Biochemist: The target is an archaeal UspA domain-containing protein: MIFMFRKVLFPTDFSEGAYRAVEVFEKRNKMEVGEVILLHVIDEGTLEELMDGYSFFYDNAEIELKDIKEKLKEEASRKLQEKAEEVKRAFRAKNVRTIIRFGIPWDEIVKVAEEENVSLIILPSRGKLSLSHEFLGSTVMRVLRKTKKPVLIIKEVDENELAKTKGTSG

The starting minibinder is: DEDDEIFIEIKIFNDGGTPSIFTLAEDSDGDLYAKREDGTIVLELSADEDPDFLDVVERVIREVFLQ

In silico complex, binder last:
Amino acid sequence: MIFMFRKVLFPTDFSEGAYRAVEVFEKRNKMEVGEVILLHVIDEGTLEELMDGYSFFYDNAEIELKDIKEKLKEEASRKLQEKAEEVKRAFRAKNVRTIIRFGIPWDEIVKVAEEENVSLIILPSRGKLSLSHEFLGSTVMRVLRKTKKPVLIIKEVDENELAKTKGTSG
Amino acid sequence: DEDDEIFIEIKIFNDGGTPSIFTLAEDSDGDLYAKREDGTIVLELSADEDPDFLDVVERVIREVFLQ
Repeated sequence: MIFMFRKVLFPTDFSEGAYRAVEVFEKRNKMEVGEVILLHVIDEGTLEELMDGYSFFYDNAEIELKDIKEKLKEEASRKLQEKAEEVKRAFRAKNVRTIIRFGIPWDEIVKVAEEENVSLIILPSRGKLSLSHEFLGSTVMRVLRKTKKPVLIIKEVDENELAKTKGTSG
Repeated sequence: DEDDEIFIEIKIFNDGGTPSIFTLAEDSDGDLYAKREDGTIVLELSADEDPDFLDVVERVIREVFLQ
């Protein structure tokens, strides 16, 4: 049993970066992972901005906001369940659990990691970016600065970029 | 695509200190490299060892970063 992979938090925004992280595990992982917590954070700040504009024109927008949030949660739950089966196979996980949060993505990721006492957070990259960390995106950077948990970030690079970094010490 | 390399970034925190960030990259031959933020390679693992992905990640976190 690998203790660092006892309980893993895997936040997903259903992007290609999240999909590529799953592909890495599918291709390369031969060992069992304990529990994977598959987390999706519905960005309540962006939704509130959109609905503030919407309720400017409609008096009953607060009631519609509740209905929209519930519909968003139902859609996210369906997507997470589909992803959970994929993750269980790819990670060779004993258990996969799904969690949906409303809030600021980086903040909820940090909170869930502490509440669940995870051993590792896995964050996808924003696609094929350079090797430097400044291209990781604001959510990833905020999580990195705020969490005390180990963080694993998976990126794809082309061979030209890898050859440059390999030559640095060799 | 087998020509695409995987770049894994690992953050390790110290008690009260600035977090250390390392990356793990794999080349087309399967060799693995752990690098600091400045690009300095601090660990090389040969493909001949045929290491499991999870063992490598834990090894890097435990042996190189958790001093």

Structural biologist: All structures and binding effects here are computed predictions, not measurements.

Biochemist: What happens in the first trial, I6Q+F13E?

Structural biologist: The pair is predicted to weaken binding, so the starting design remains the current lead. Both positions lie in the binder's first strand, where Ile6 rests against target Arg28 and Phe13 has no consistent partner. The variant cannot be placed reliably, so its contacts offer no explanation.

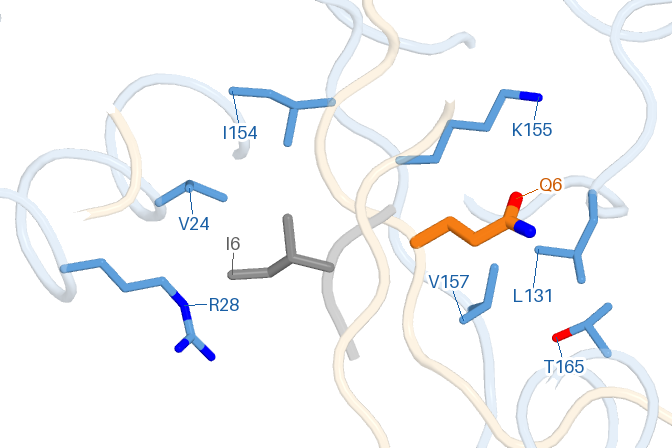
I6Q overlaid on the earlier pose near target Arg28 and Ile154, with the old side chain gray, the new one orange and target residues blue. Only one of the repeated predictions is pictured each time, with dashes for its possible hydrogen bonds; the text goes by what most predictions agree on, which may be fewer bonds.

Biochemist: What about D52S, in the loop before the binder's helix?

Structural biologist: Predicted binding is essentially unchanged. Serine keeps aspartate's hydrogen bond to the backbone of target Lys30 and its contact with Met31, and also leans against Lys30. The negative charge seems dispensable.

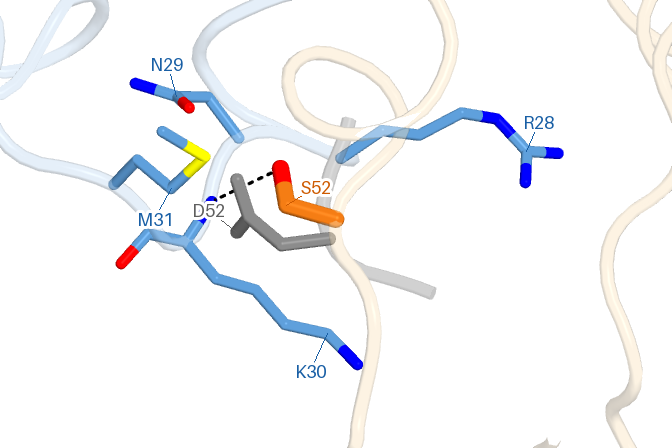
D52S beside target Lys30 and Met31.

Biochemist: And D50N+I61M?

Structural biologist: They leave predicted binding about where it was. In the binder's loop, Asn50 replaces a salt bridge to target Lys30 with a hydrogen bond. In the helix, Met61 keeps isoleucine's contact with target Met4 and also reaches Pro150. A loss and a gain may cancel, or both may be minor.

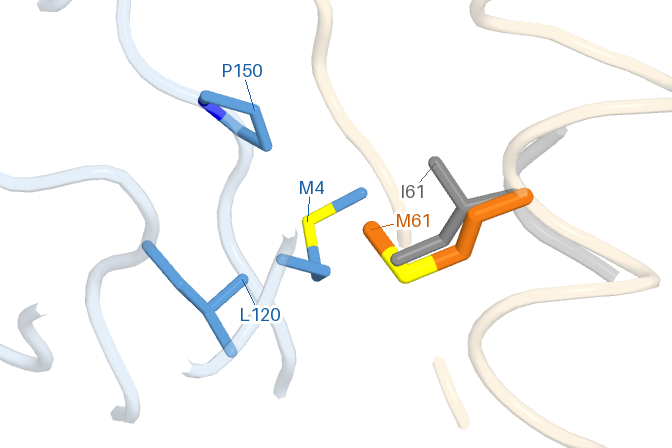
I61M near target Met4 and Pro150.

Biochemist: How does I6S+V57L+V60A fare?

Structural biologist: No real change in binding is predicted. Ser6 gives up target Arg28. In the helix, Leu57 retains target Phe5 but loses Leu152, while position 60 has no regular partner either way. The binder resettles, with new backbone hydrogen bonds to target Lys155 and Val157 that may compensate.

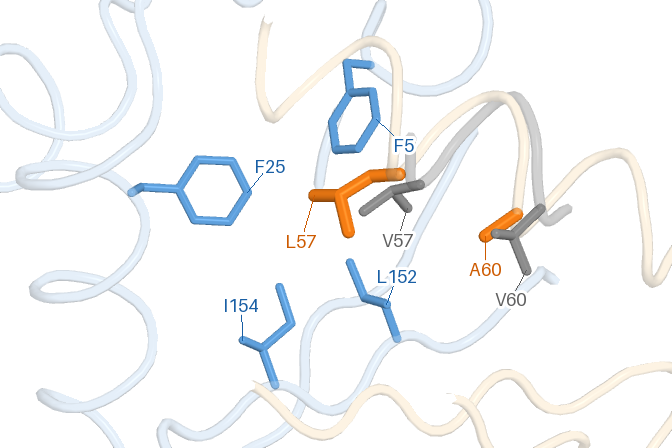
V57L and V60A with target Phe5 and Leu152.

Biochemist: What does I6Q do alone?

Structural biologist: It is predicted to be neutral. Glutamine's amide hydrogen-bonds to target Arg28, replacing isoleucine's nonpolar contact, and the first strand slides along the target's strand. That points to F13E, or the combination, as the difficulty in the first trial.

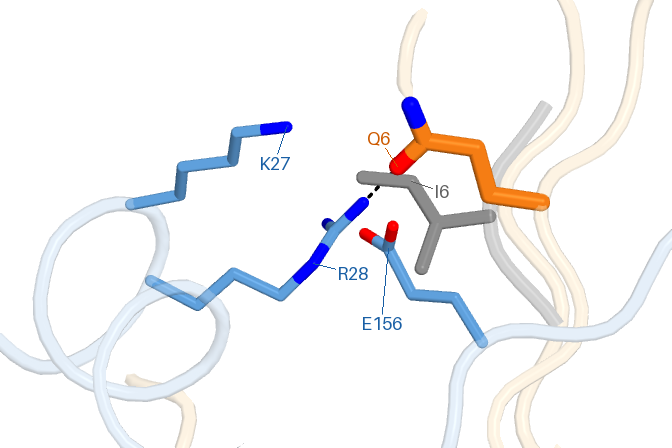
I6Q near target Arg28, with the old binder overlaid on the new pose.

Biochemist: Next is E9N+I61F.

Structural biologist: Predicted binding holds level. Binder Glu9 pairs its backbone with target Ile153, whereas Asn9 pairs with Lys155 and lies against it as the binder moves. Phe61 spans target Met4 and Pro150, but binder Asp55 and Glu58 lose contacts with target Met31 and Met4, respectively.

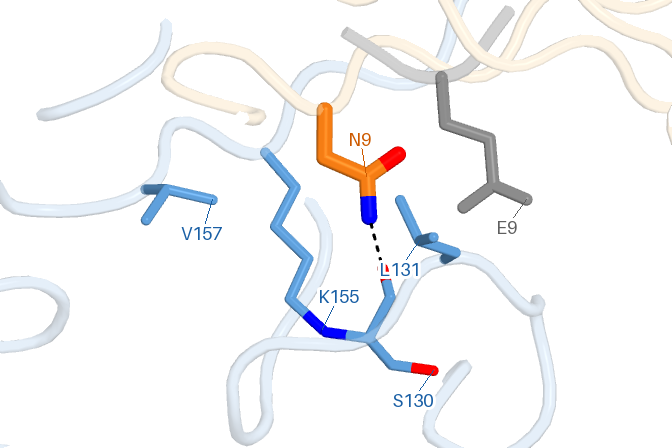
E9N near target Lys155, with the old binder overlaid on the new pose.

Biochemist: What about F53I, in the helix?

Structural biologist: This substitution is predicted to weaken binding. Phe53 lies against Val24, Phe25 and Arg28 of a target helix, and with isoleucine no dependable pose emerges. Probably a smaller, branched side chain cannot cover that surface as the flat ring does.

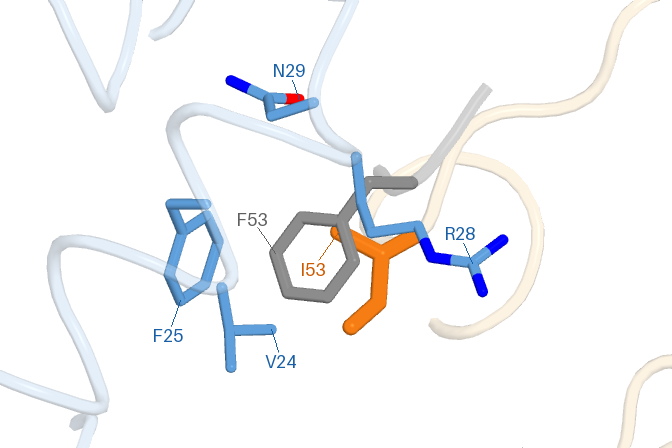
F53I with target Val24, Phe25 and Arg28.

Biochemist: And F7Y+V57L?

Structural biologist: Together they make little difference to predicted binding. Tyr7 keeps phenylalanine's contact with target Val157 and adds a backbone hydrogen bond to it, while Leu57 retains both target Phe5 and Leu152. The first strand changes register, with binder residues 9, 11 and 13 pairing with target Lys155, Ile153 and Val151.

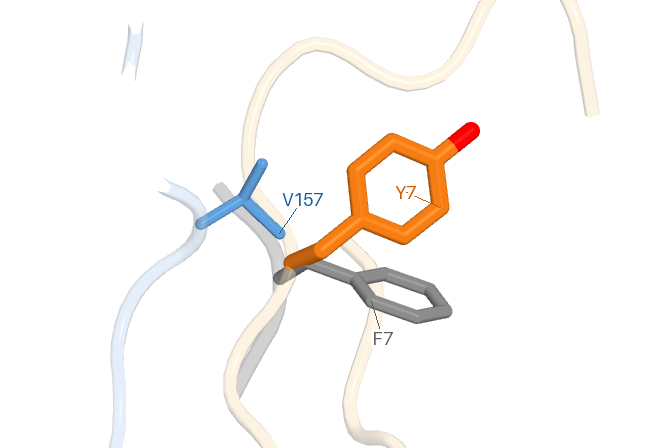
F7Y by target Val157, with the old binder overlaid on the new pose.

Biochemist: What comes of E5Q+I8V+E9L, all in the first strand?

Structural biologist: The prediction is for similar binding. Gln5 removes a negative charge near target Glu159, and Val8 still meets Leu152. Leu9 keeps the backbone bond to target Ile153 and adds nonpolar contact with it and Leu129. That looks favorable, but the helix loses some methionine contacts as the binder moves, perhaps offsetting it.

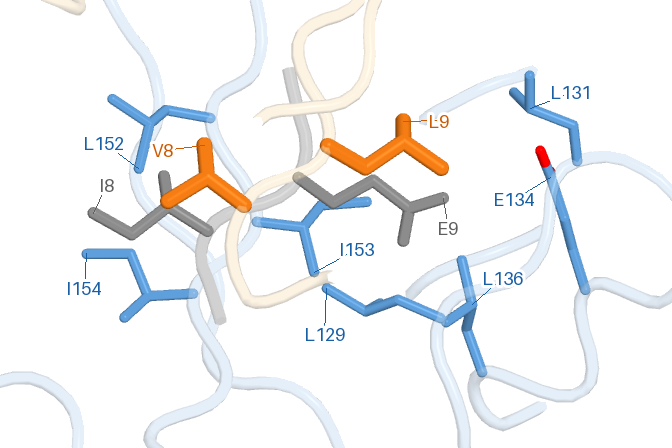
E9L and I8V among target Leu129, Leu152 and Ile153.

Biochemist: How about I8L+K11R+E58G?

Structural biologist: Again, predicted binding hardly moves. Leu8 trades target Leu152 for Val24 and Ile154. Arg11 loses lysine's contact with target Leu144, and its backbone pairs with Ile153 instead of Val151. In the helix, Gly58 gives up target Ile2 and Met4. New contacts from binder Phe13 to target Val151 and Ile153 may make up for this.

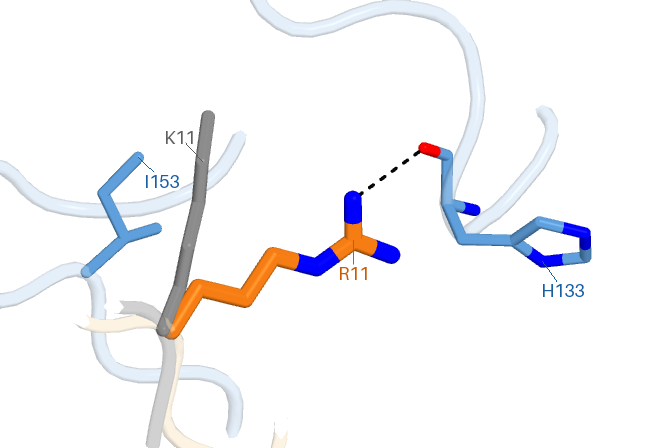
K11R near target His133 and Ile153, with the old binder overlaid on the new pose.

Biochemist: And D4E?

Structural biologist: It has no appreciable effect on predicted binding. Neither acid at this binder loop position engages the target consistently, although binder Glu9 gains a salt bridge to target Lys155. The starting design is still the current lead.

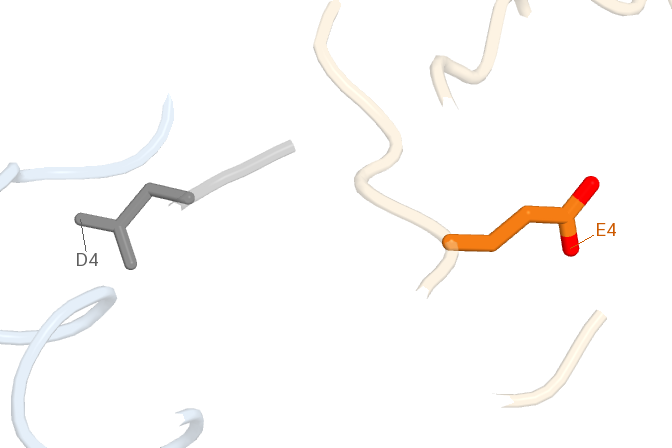
D4E, with the old binder overlaid on the new pose and no target residue close enough to draw.

Biochemist: What happens with E9I+T23S+D55G?

Structural biologist: This set is predicted to strengthen binding and becomes the current lead. Ile9 keeps the backbone bond to target Ile153 and nestles among Leu129, Ser130, Leu131 and Ile153, a largely nonpolar patch that plausibly suits it better than glutamate. In the second strand, Ser23 reaches target Leu131, where threonine had no partner, while Gly55 in the helix only grazes Met31. As the binder resettles, its Ile6 meets target Leu129 and its Glu5 forms a salt bridge with target Lys155. No one substitution can take the credit, especially as Leu9 was part of a neutral trial.

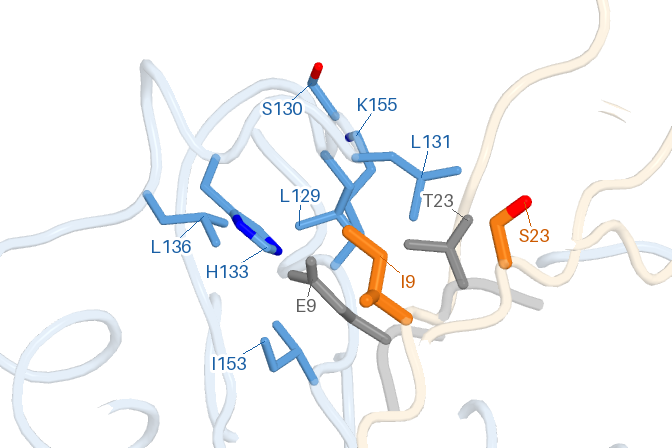
E9I and T23S near target Leu129, Leu131 and Ile153.

Biochemist: On that design, what does I8A do?

Structural biologist: It is predicted to strengthen binding further, and is carried forward. Ile8 presses against target Leu152, whereas alanine just brushes Leu129, Leu152, Ile153 and Ile154. These contacts do not explain the gain. A smaller side chain might let the paired strands sit more comfortably, but that is conjecture.

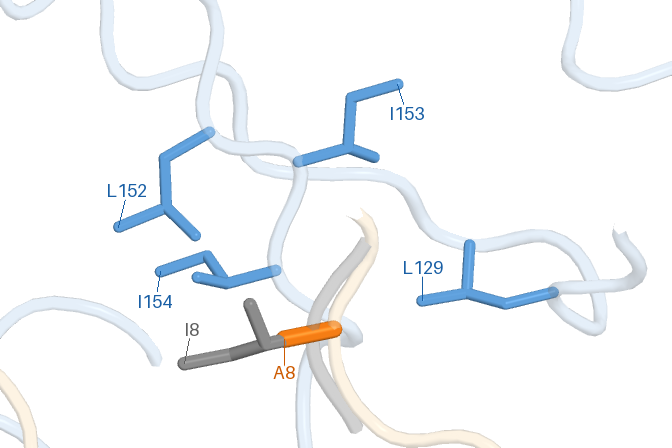
I8A with target Leu129, Leu152, Ile153 and Ile154.

Biochemist: Then I10L+D52S+I61M?

Structural biologist: Binding is predicted to strengthen, so all three join the current lead. In the first strand, Ile10 only skims target Val151 and Leu152, while Leu10 sits firmly against Leu152. Ser52 preserves the hydrogen bond to target Lys30's backbone, Met61 adds Pro150 to its Met4 contact, and binder Glu58 regains target Met4. Fuller nonpolar packing may be responsible. D52S and I61M appeared in neutral trials, but on a different design, so Leu10's share is uncertain.

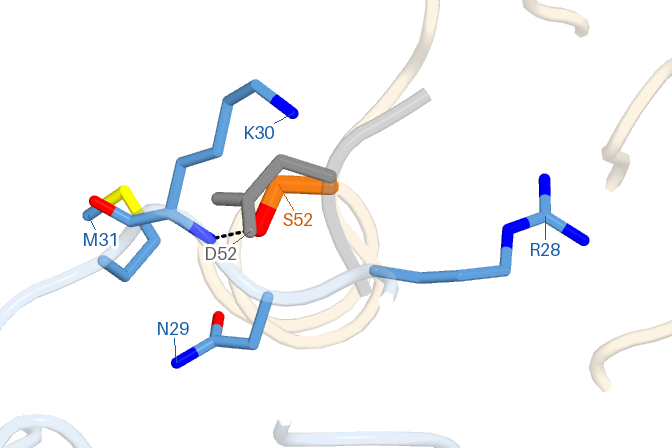
D52S alongside target Asn29 and Lys30.

Biochemist: What about L24H+L54P?

Structural biologist: They are predicted to weaken binding sharply and are dropped. In the second strand, His24 loses leucine's faint contact with target Leu152. In the helix, Leu54 touches target Phe5, Phe25, Asn29 and Met31, but proline keeps only Asn29, and binder Val57 and Glu58 lose contacts too. Proline lacks leucine's reach and constrains the backbone, making it the likelier cause, though it is not tested alone.

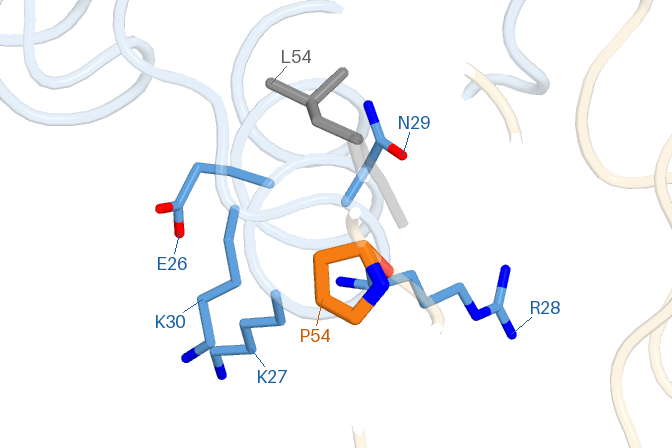
L54P near target Asn29, with the old binder overlaid on the new pose.

Biochemist: And F7Y+L10V+E58M?

Structural biologist: Predicted binding weakens greatly, and the current lead stands. Tyr7 keeps its backbone bond to target Lys155 and adds contact with Phe25. The shorter Val10 loosens from target Leu152, and Met58 exchanges Met4 and Phe5 for Ile2. Binder Leu54 also loses target Phe25, and binder Val57 loses target Leu152. The nonpolar center seems disrupted, though the blame cannot be divided.

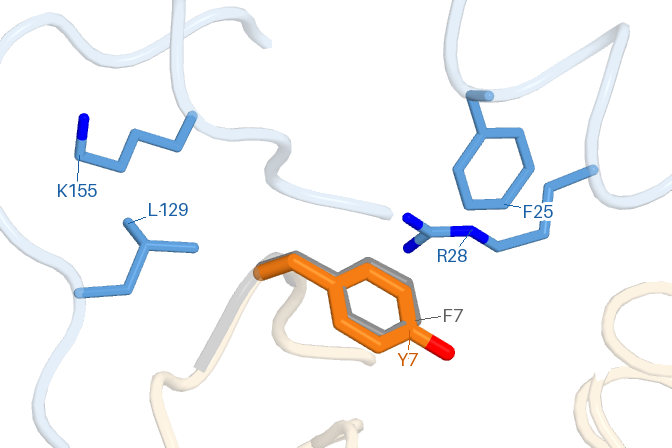
F7Y among target Phe25, Arg28, Leu129 and Lys155.

Biochemist: What does I6Q+F13E do on the current lead?

Structural biologist: Here the pair is predicted to strengthen binding, and it is kept. Gln6 lies against target Leu129 as isoleucine did, and Glu13 takes over phenylalanine's contact with target Lys148. Binder Lys11 gains a hydrogen bond to the backbone of target Thr147. An acid beside a lysine may help, although no salt bridge appears. Both positions have different partners than in the starting design, which may explain the reversal from the first trial.

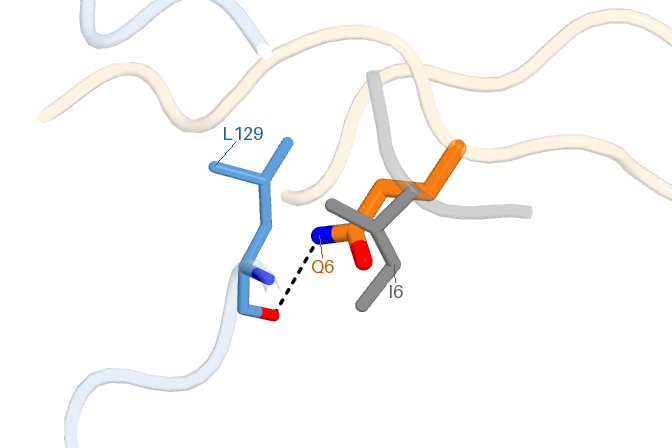
I6Q next to target Leu129.

Biochemist: Which design is best overall?

Structural biologist: That one, with a confidently modelled interface and far stronger predicted binding than the start. It carries I6Q+I8A+E9I+I10L+F13E+T23S+D52S+D55G+I61M, giving: DEDDEQFAILKIENDGGTPSIFSLAEDSDGDLYAKREDGTIVLELSADEDPSFLGVVERVMREVFLQ

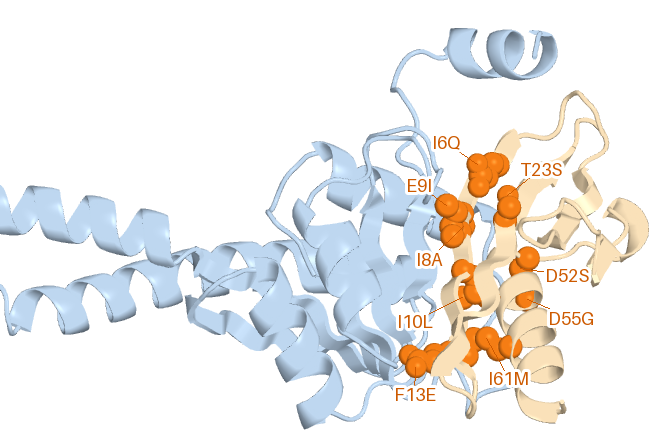
The final complex, with the target pale blue, the binder pale orange and side chains that differ from the start as orange spheres.

Biochemist: So what does this target want from a binder?

Structural biologist: The predictions favor a strand that pairs along the target's own, with binder Phe7, Ile9 and Lys11 making backbone hydrogen bonds to target Lys155, Ile153 and Val151. They favor a small residue at position 8. With less certainty, since these arrive in groups, they favor isoleucine at 9 against target Leu129 and Ile153, and leucine at 10 against Leu152.

In the binder's helix, they favor an aromatic ring at 53 against target Val24 and Arg28, and nonpolar side chains at 54, 57 and 61 covering target Phe5, Phe25, Met31, Leu152, Met4 and Pro150. Polar residues suit the margins: binder Glu26 and Asp50 form salt bridges with target Arg28 and Lys30, and serine suffices at 52.

They argue against isoleucine at 53, and against combinations that put proline at 54 or shrink Leu10. Extra backbone bonds alone bring no dependable predicted gain, and substitutions at 6 and 13 need judging in the design that will carry them.